# A helical minibinder for a bacterial nuclear transport factor 2 family protein

How can a pair of helices grip a surface rich in carboxylates and amides? This site on a bacterial nuclear transport factor 2 family protein posed that problem, since such groups give up their water at a cost.

Target sequence: MNTNKSILEKANLAVTNGDNEGFLDHCTEDVIWHFIGDQKIEGKEAVRQYMQETYLEPPQFDVEDLIAEGDLVTAVGKIALKDESGEQIKYDYCDVWRFRDGKMCELRAFVLVS

Starting binder, 70 residues: LSPAEIRAIIAILLEESQRLTQIGIGLSAEEKKVEPGSEEAQAIQARKQEILQIKRAILRERRRLFRMLQ

The predicted pose of the binder on its target:
């Protein structure tokens, strides 16, 4: 059985290659993306639409720390995304992923514009 | 505008984006019931693309407003 840490790494590799469905294959149908202080996105289809809305180019991650305990995997680092104007927007982030039966079921994301 | 007024507008824009997402979910469910490549499937896809563009515009405006709070 793959560790939850390895599953997250595989899913992130898929999305950084522009393969949003490859990421979503590692999510439960009832997955929740909770951007703390912003919005909560519930269900795989809603998350798919958020990815389409937001990822004009594949996201790129600079993962500084990756910590696993029990059903949780926490990733801390930096992310940069281009907006529609072509401007690079930089973020510091902390993603707390909860797993259920080897699939991601919840993200609590703490994202700060740098 | 005051910071409170800016935050209220951001919240309204988020609510509209969430409403459009629910419409998009319904359209995706309808798409599964129709023949791929049919005129009906093409109309659903066109509607989903319109919604996507509106949601992207909403996201741009929310980001602009957040910057005004900084």

All structures and changes in binding came from computation, not experiment. Each variant mutated the baseline, the best binder so far, and was compared with it.

## The target's Gln39, Glu84 and Glu45

Leu14Phe replaced a leucine in the binder's first helix that rested against the target's Gln39. It was predicted to make binding much weaker. No reliable pose emerged, perhaps because the ring was too bulky.

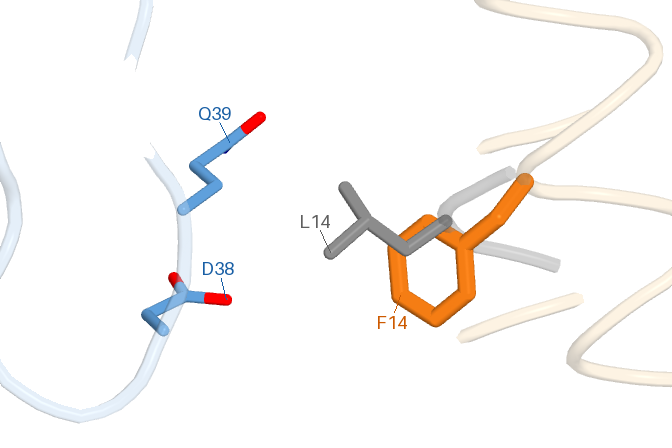
Leu14Phe near the target's Asp38 and Gln39, with the old side chain gray, the new one orange and target residues blue. Each close-up shows one of several predicted models, with close polar atoms joined by dashes; the discussion ignores those that don't recur across predictions.

Arg60Glu and Arg63Gln together changed second-helix arginines that lay against the target's Glu84 and grazed its Thr54, respectively. For this variant, the predicted strength of binding shrank sharply. Its placement was uncertain. Glu60 may have repelled the target's Glu84, but the mutations' effects could not be separated.

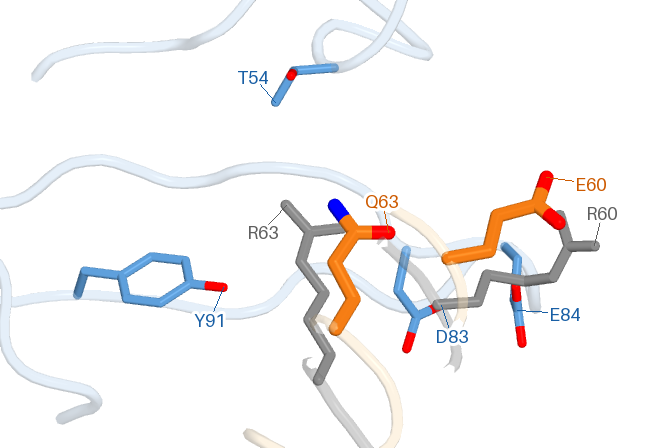
Arg60Glu and Arg63Gln with the target's Thr54, Asp83, Glu84 and Tyr91.

Leu14Ala shortened the side chain touching the target's Gln39. Applied to this binder, it was predicted to be highly detrimental. Ala14 had no lasting target contact, and the binder's Ser28 stopped packing against the target's Glu45, although its Arg56 gained a hydrogen bond to the target's Glu53 backbone. A methyl group was probably too short to reach Gln39.

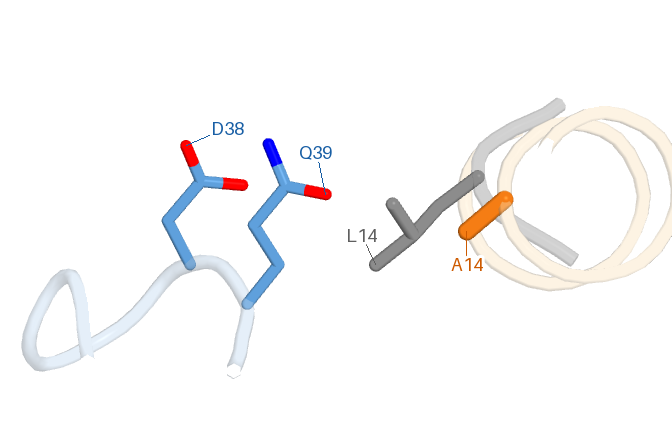
Leu14Ala near the target's Asp38 and Gln39.

Ser28Asn altered a first-helix serine that hydrogen-bonded to and packed against the target's Glu45. It made predicted binding much weaker. Asn28 kept the hydrogen bond but not the packing, a small change that did not fully explain the drop.

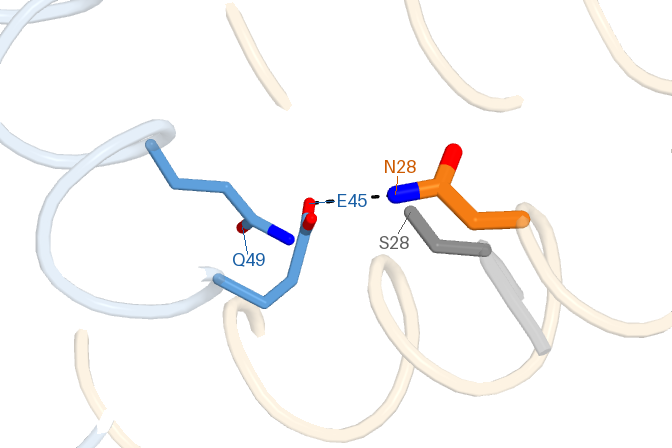
Ser28Asn with the target's Glu45 and Gln49.

## The second helix facing the target's Asp38 and Glu53

Arg62Ile removed the binder's salt bridge to the target's Asp38. The computed strength of binding fell steeply. The variant could not be placed with confidence, plausibly because a hydrocarbon offered the carboxylate no partner.

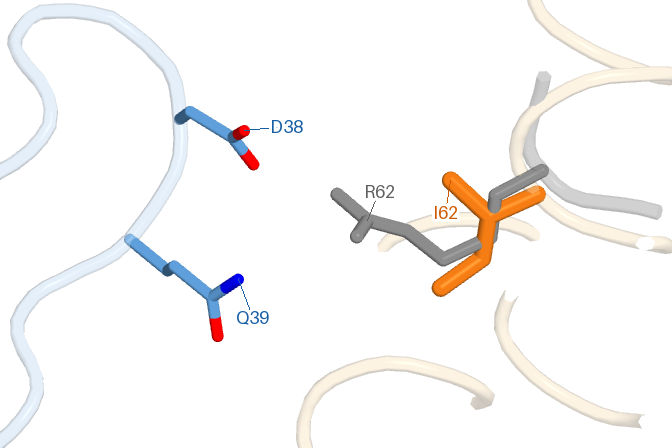
Arg62Ile near the target's Asp38 and Gln39.

Lys55Tyr replaced a lysine that hydrogen-bonded to the target's Gln49 and both packed and paired in charge with its Glu53. This was predicted to be very harmful to binding. No dependable pose was found, and a stiff, neutral ring probably could not serve both partners.

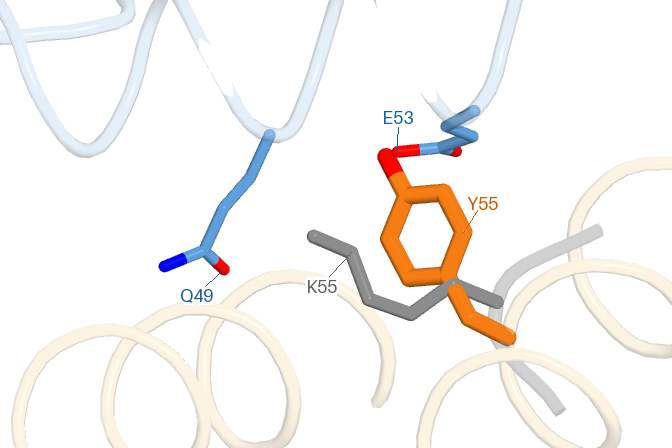
Lys55Tyr, laid onto the earlier design's pose, with the target's Gln49 and Glu53.

Arg56Glu changed an arginine that hydrogen-bonded to the target's Gln52 backbone and leaned on its Glu53 and Leu56. It was predicted to make binding far weaker. The pose became uncertain, likely because glutamate could not donate that bond and brought negative charge to an acidic patch. The starting binder remained the baseline.

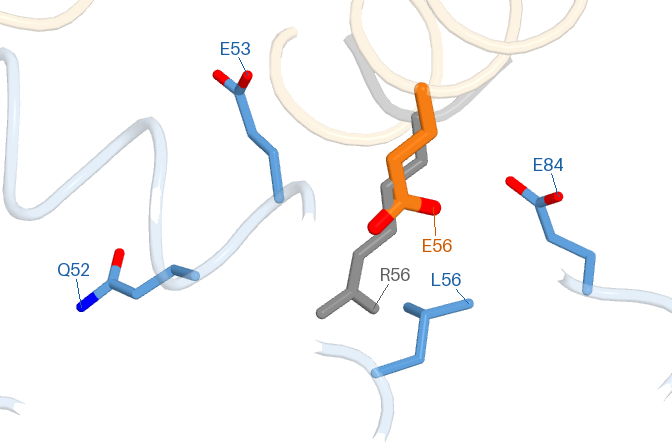
Arg56Glu with the target's Gln52, Glu53, Leu56 and Glu84.

## The first helix and the target's Gln49, Gln39 and Glu84

Ile10Leu and Ser28Asp came together. The binder's Ile10 had no persistent target contact, while its Ser28 engaged the target's Glu45. The predicted strength of binding grew, and this variant became the baseline. Leu10 stayed off the target, and Asp28 hydrogen-bonded to the target's Gln49 instead of Glu45. The binder's Thr21 and Ile25 gained packing with the target's Gln49 and Ala46, respectively, and its Arg56 bonded to the target's Glu53 backbone. The helix may have seated more snugly, though neither mutation could be credited alone.

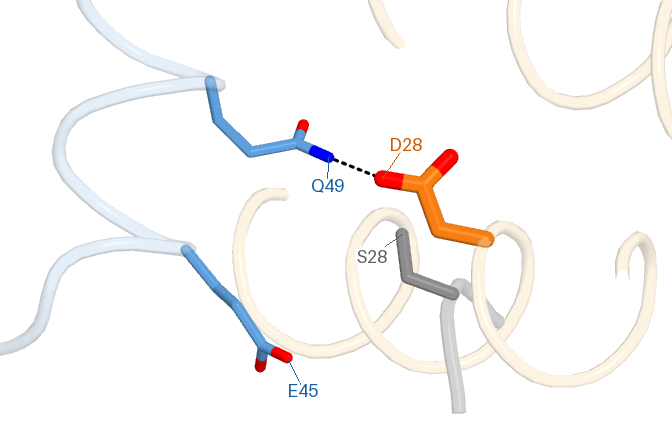
Ser28Asp with the target's Glu45 and Gln49.

Leu14Thr put a smaller, polar residue in place of the leucine against the target's Gln39. It was predicted to be roughly neutral for binding and was not kept. Thr14 preserved the contact. Together with the phenylalanine and alanine variants, made on the earlier baseline, this suggested that intermediate size mattered more than hydrophobicity.

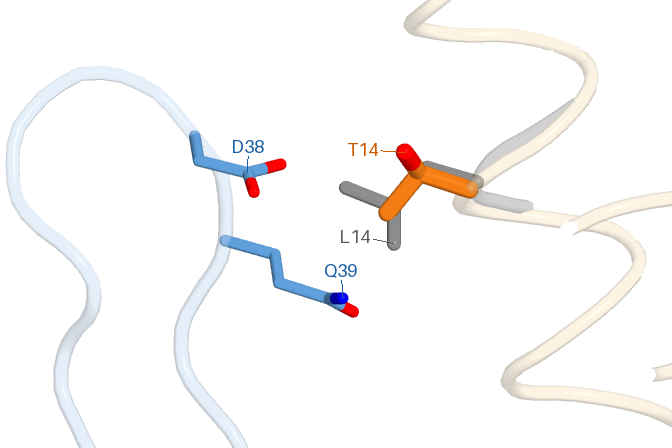
Leu14Thr near the target's Asp38 and Gln39.

Ile25Leu and Arg60Lys changed an isoleucine lying on the target's Glu45 and Ala46 and an arginine that by now formed a salt bridge with its Glu84. The pair made modelled binding much weaker. Without a trustworthy pose, neither the altered branching nor the shorter cation could be singled out.

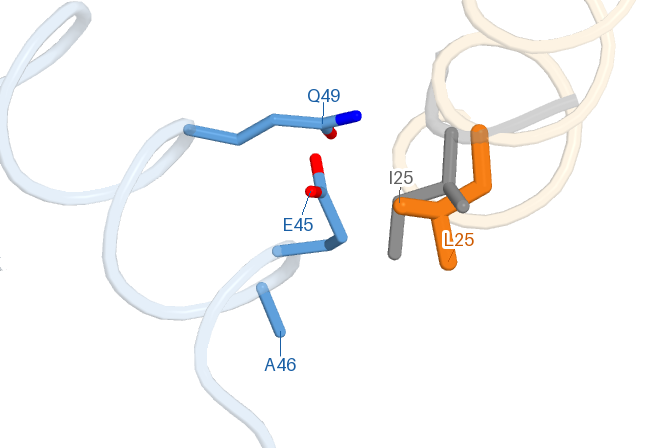
Ile25Leu with the target's Glu45, Ala46 and Gln49.

Gly24Ala added a methyl group where the binder only brushed the target's Gln49. The predicted strength of binding rose, and the mutation joined the baseline. Ala24 still only brushed Gln49, so contacts did not explain the gain. Alanine favors helices more than glycine does and may have steadied this one.

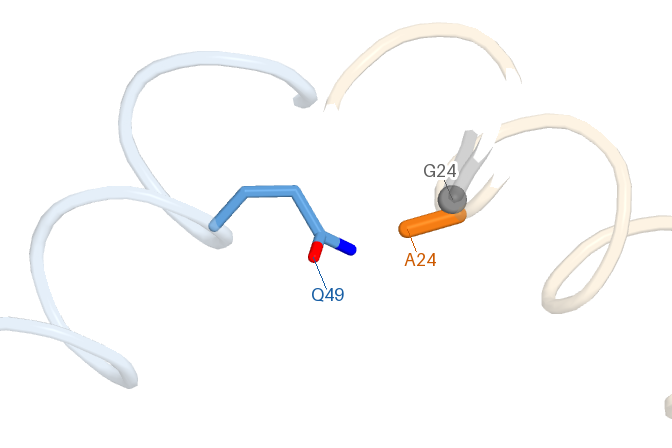
Gly24Ala beside the target's Gln49.

## The target's Asp38 and Glu84, and the binder's outer face

Phe66Lys replaced a second-helix ring that lay against the target's Asp38. It was predicted to be beneficial for binding and was carried forward. Lys66 formed a salt bridge with Asp38, which probably suited the carboxylate better than a nonpolar neighbor did. The binder's Arg63 also came to rest on the target's Ile89, while its Leu59 left the target's Thr54.

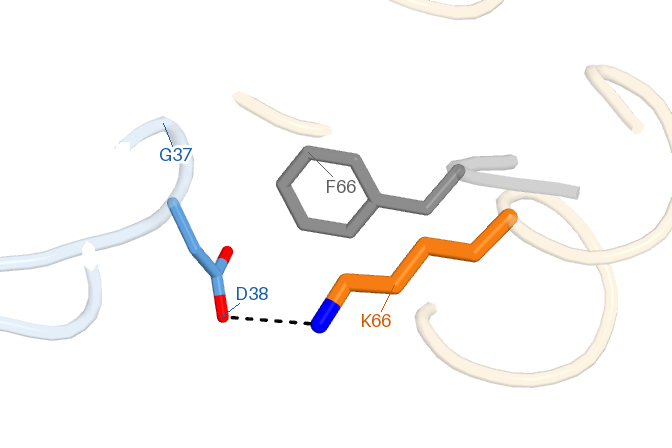
Phe66Lys with the target's Gly37 and Asp38.

Arg60Lys, this time alone, changed the partner in the salt bridge to the target's Glu84. It left predicted binding about the same, and the baseline kept arginine. Lys60 touched Glu84 without bridging, so the bridge seemed dispensable. This pointed toward Ile25Leu in the earlier pairing, although the baseline had since changed.

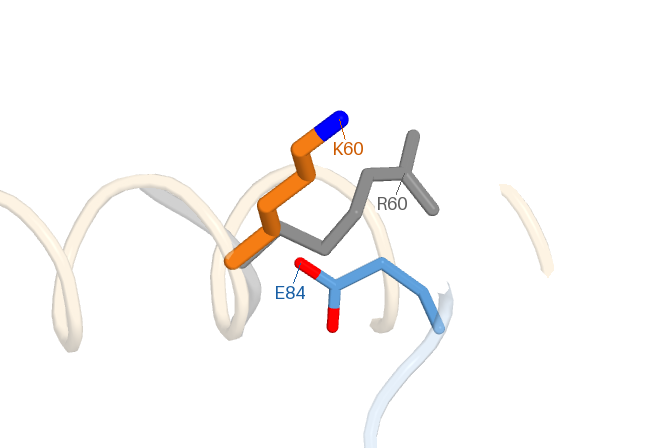
Arg60Lys beside the target's Glu84.

Arg62Gln neutralized an arginine paired with the target's Asp38. The expected strength of binding shrank greatly. Gln62 held no stable target contact, and the binder's Asp28 sat close to the like-charged Glu45 of the target. Lys66 apparently could not make up for the lost bridge.

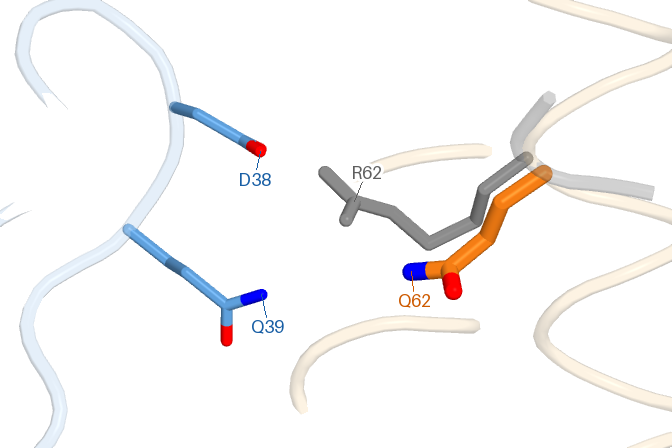
Arg62Gln near the target's Asp38 and Gln39.

Ile25Leu and Arg62Lys together changed the residue resting on the target's Glu45 and Ala46 and the arginine bridging to its Asp38. They were predicted to be strongly detrimental to binding. Lys62 kept the bridge, but Leu25 lost Ala46. The binder's Thr21 left the target's Ala46 and Gln49, and its Asp28 approached the target's Glu45. Leucine may have unseated the first helix, although Ile25Leu was never tested alone.

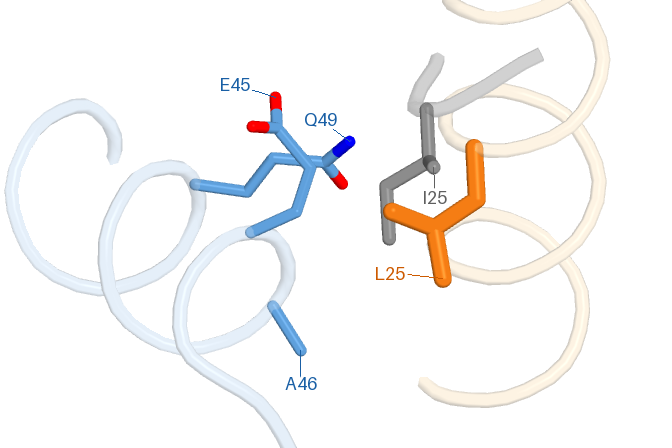
Ile25Leu with the target's Glu45, Ala46 and Gln49.

Glu50Ile replaced a second-helix glutamate with no regular target contact. It was predicted to make binding weaker and was not retained. Ile50 also stayed clear of the target, so contacts offered no explanation. A β-branched residue may have suited the helix less well.

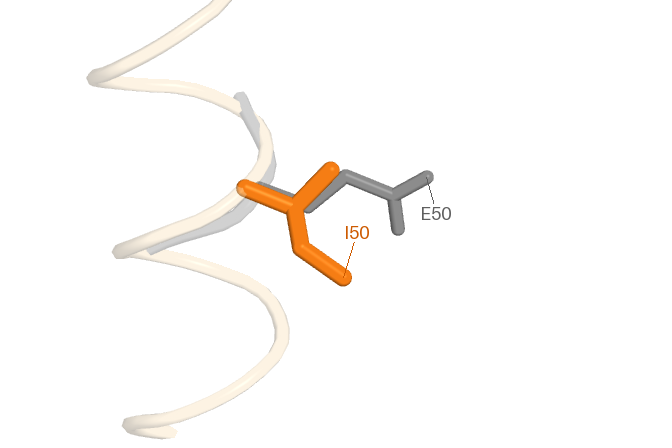
Glu50Ile, with no target residue close enough to be drawn.

## What the site asked of a binder

The best design carried Ile10Leu, Gly24Ala, Ser28Asp and Phe66Lys. It had a confidently modelled interface and was predicted to bind far better than the starting binder.

Final sequence: LSPAEIRAILAILLEESQRLTQIAIGLDAEEKKVEPGSEEAQAIQARKQEILQIKRAILRERRRLKRMLQ

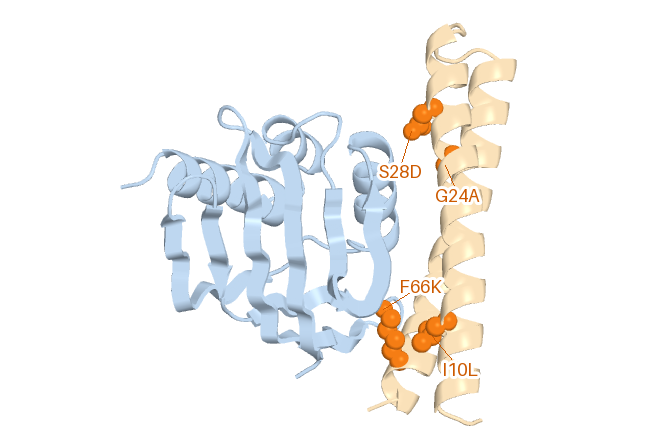
The whole final complex, with the target pale blue, the binder pale orange and side chains that differ from the start as orange spheres.

The predictions favored positive charge along the binder's second helix: Lys55 at the target's Gln49 and Glu53, Arg56 at its Gln52 backbone, and Arg62 and Lys66 at its Asp38. Binder position 60 accepted arginine or lysine beside the target's Glu84.

On the first helix, they favored close fit: a medium-sized residue at 14 against the target's Gln39, Thr21 and Ile25 over its Ala46, and alanine over glycine at 24. Asp28, introduced with Leu10, supplied a hydrogen bond to the target's Gln49.

The predictions argued against tyrosine at binder position 55, glutamate at 56, uncharged residues at 62, phenylalanine or alanine at 14, asparagine at 28 and isoleucine at 50. Leucine at 25 and glutamate at 60 also looked best avoided, though both were seen only alongside other mutations.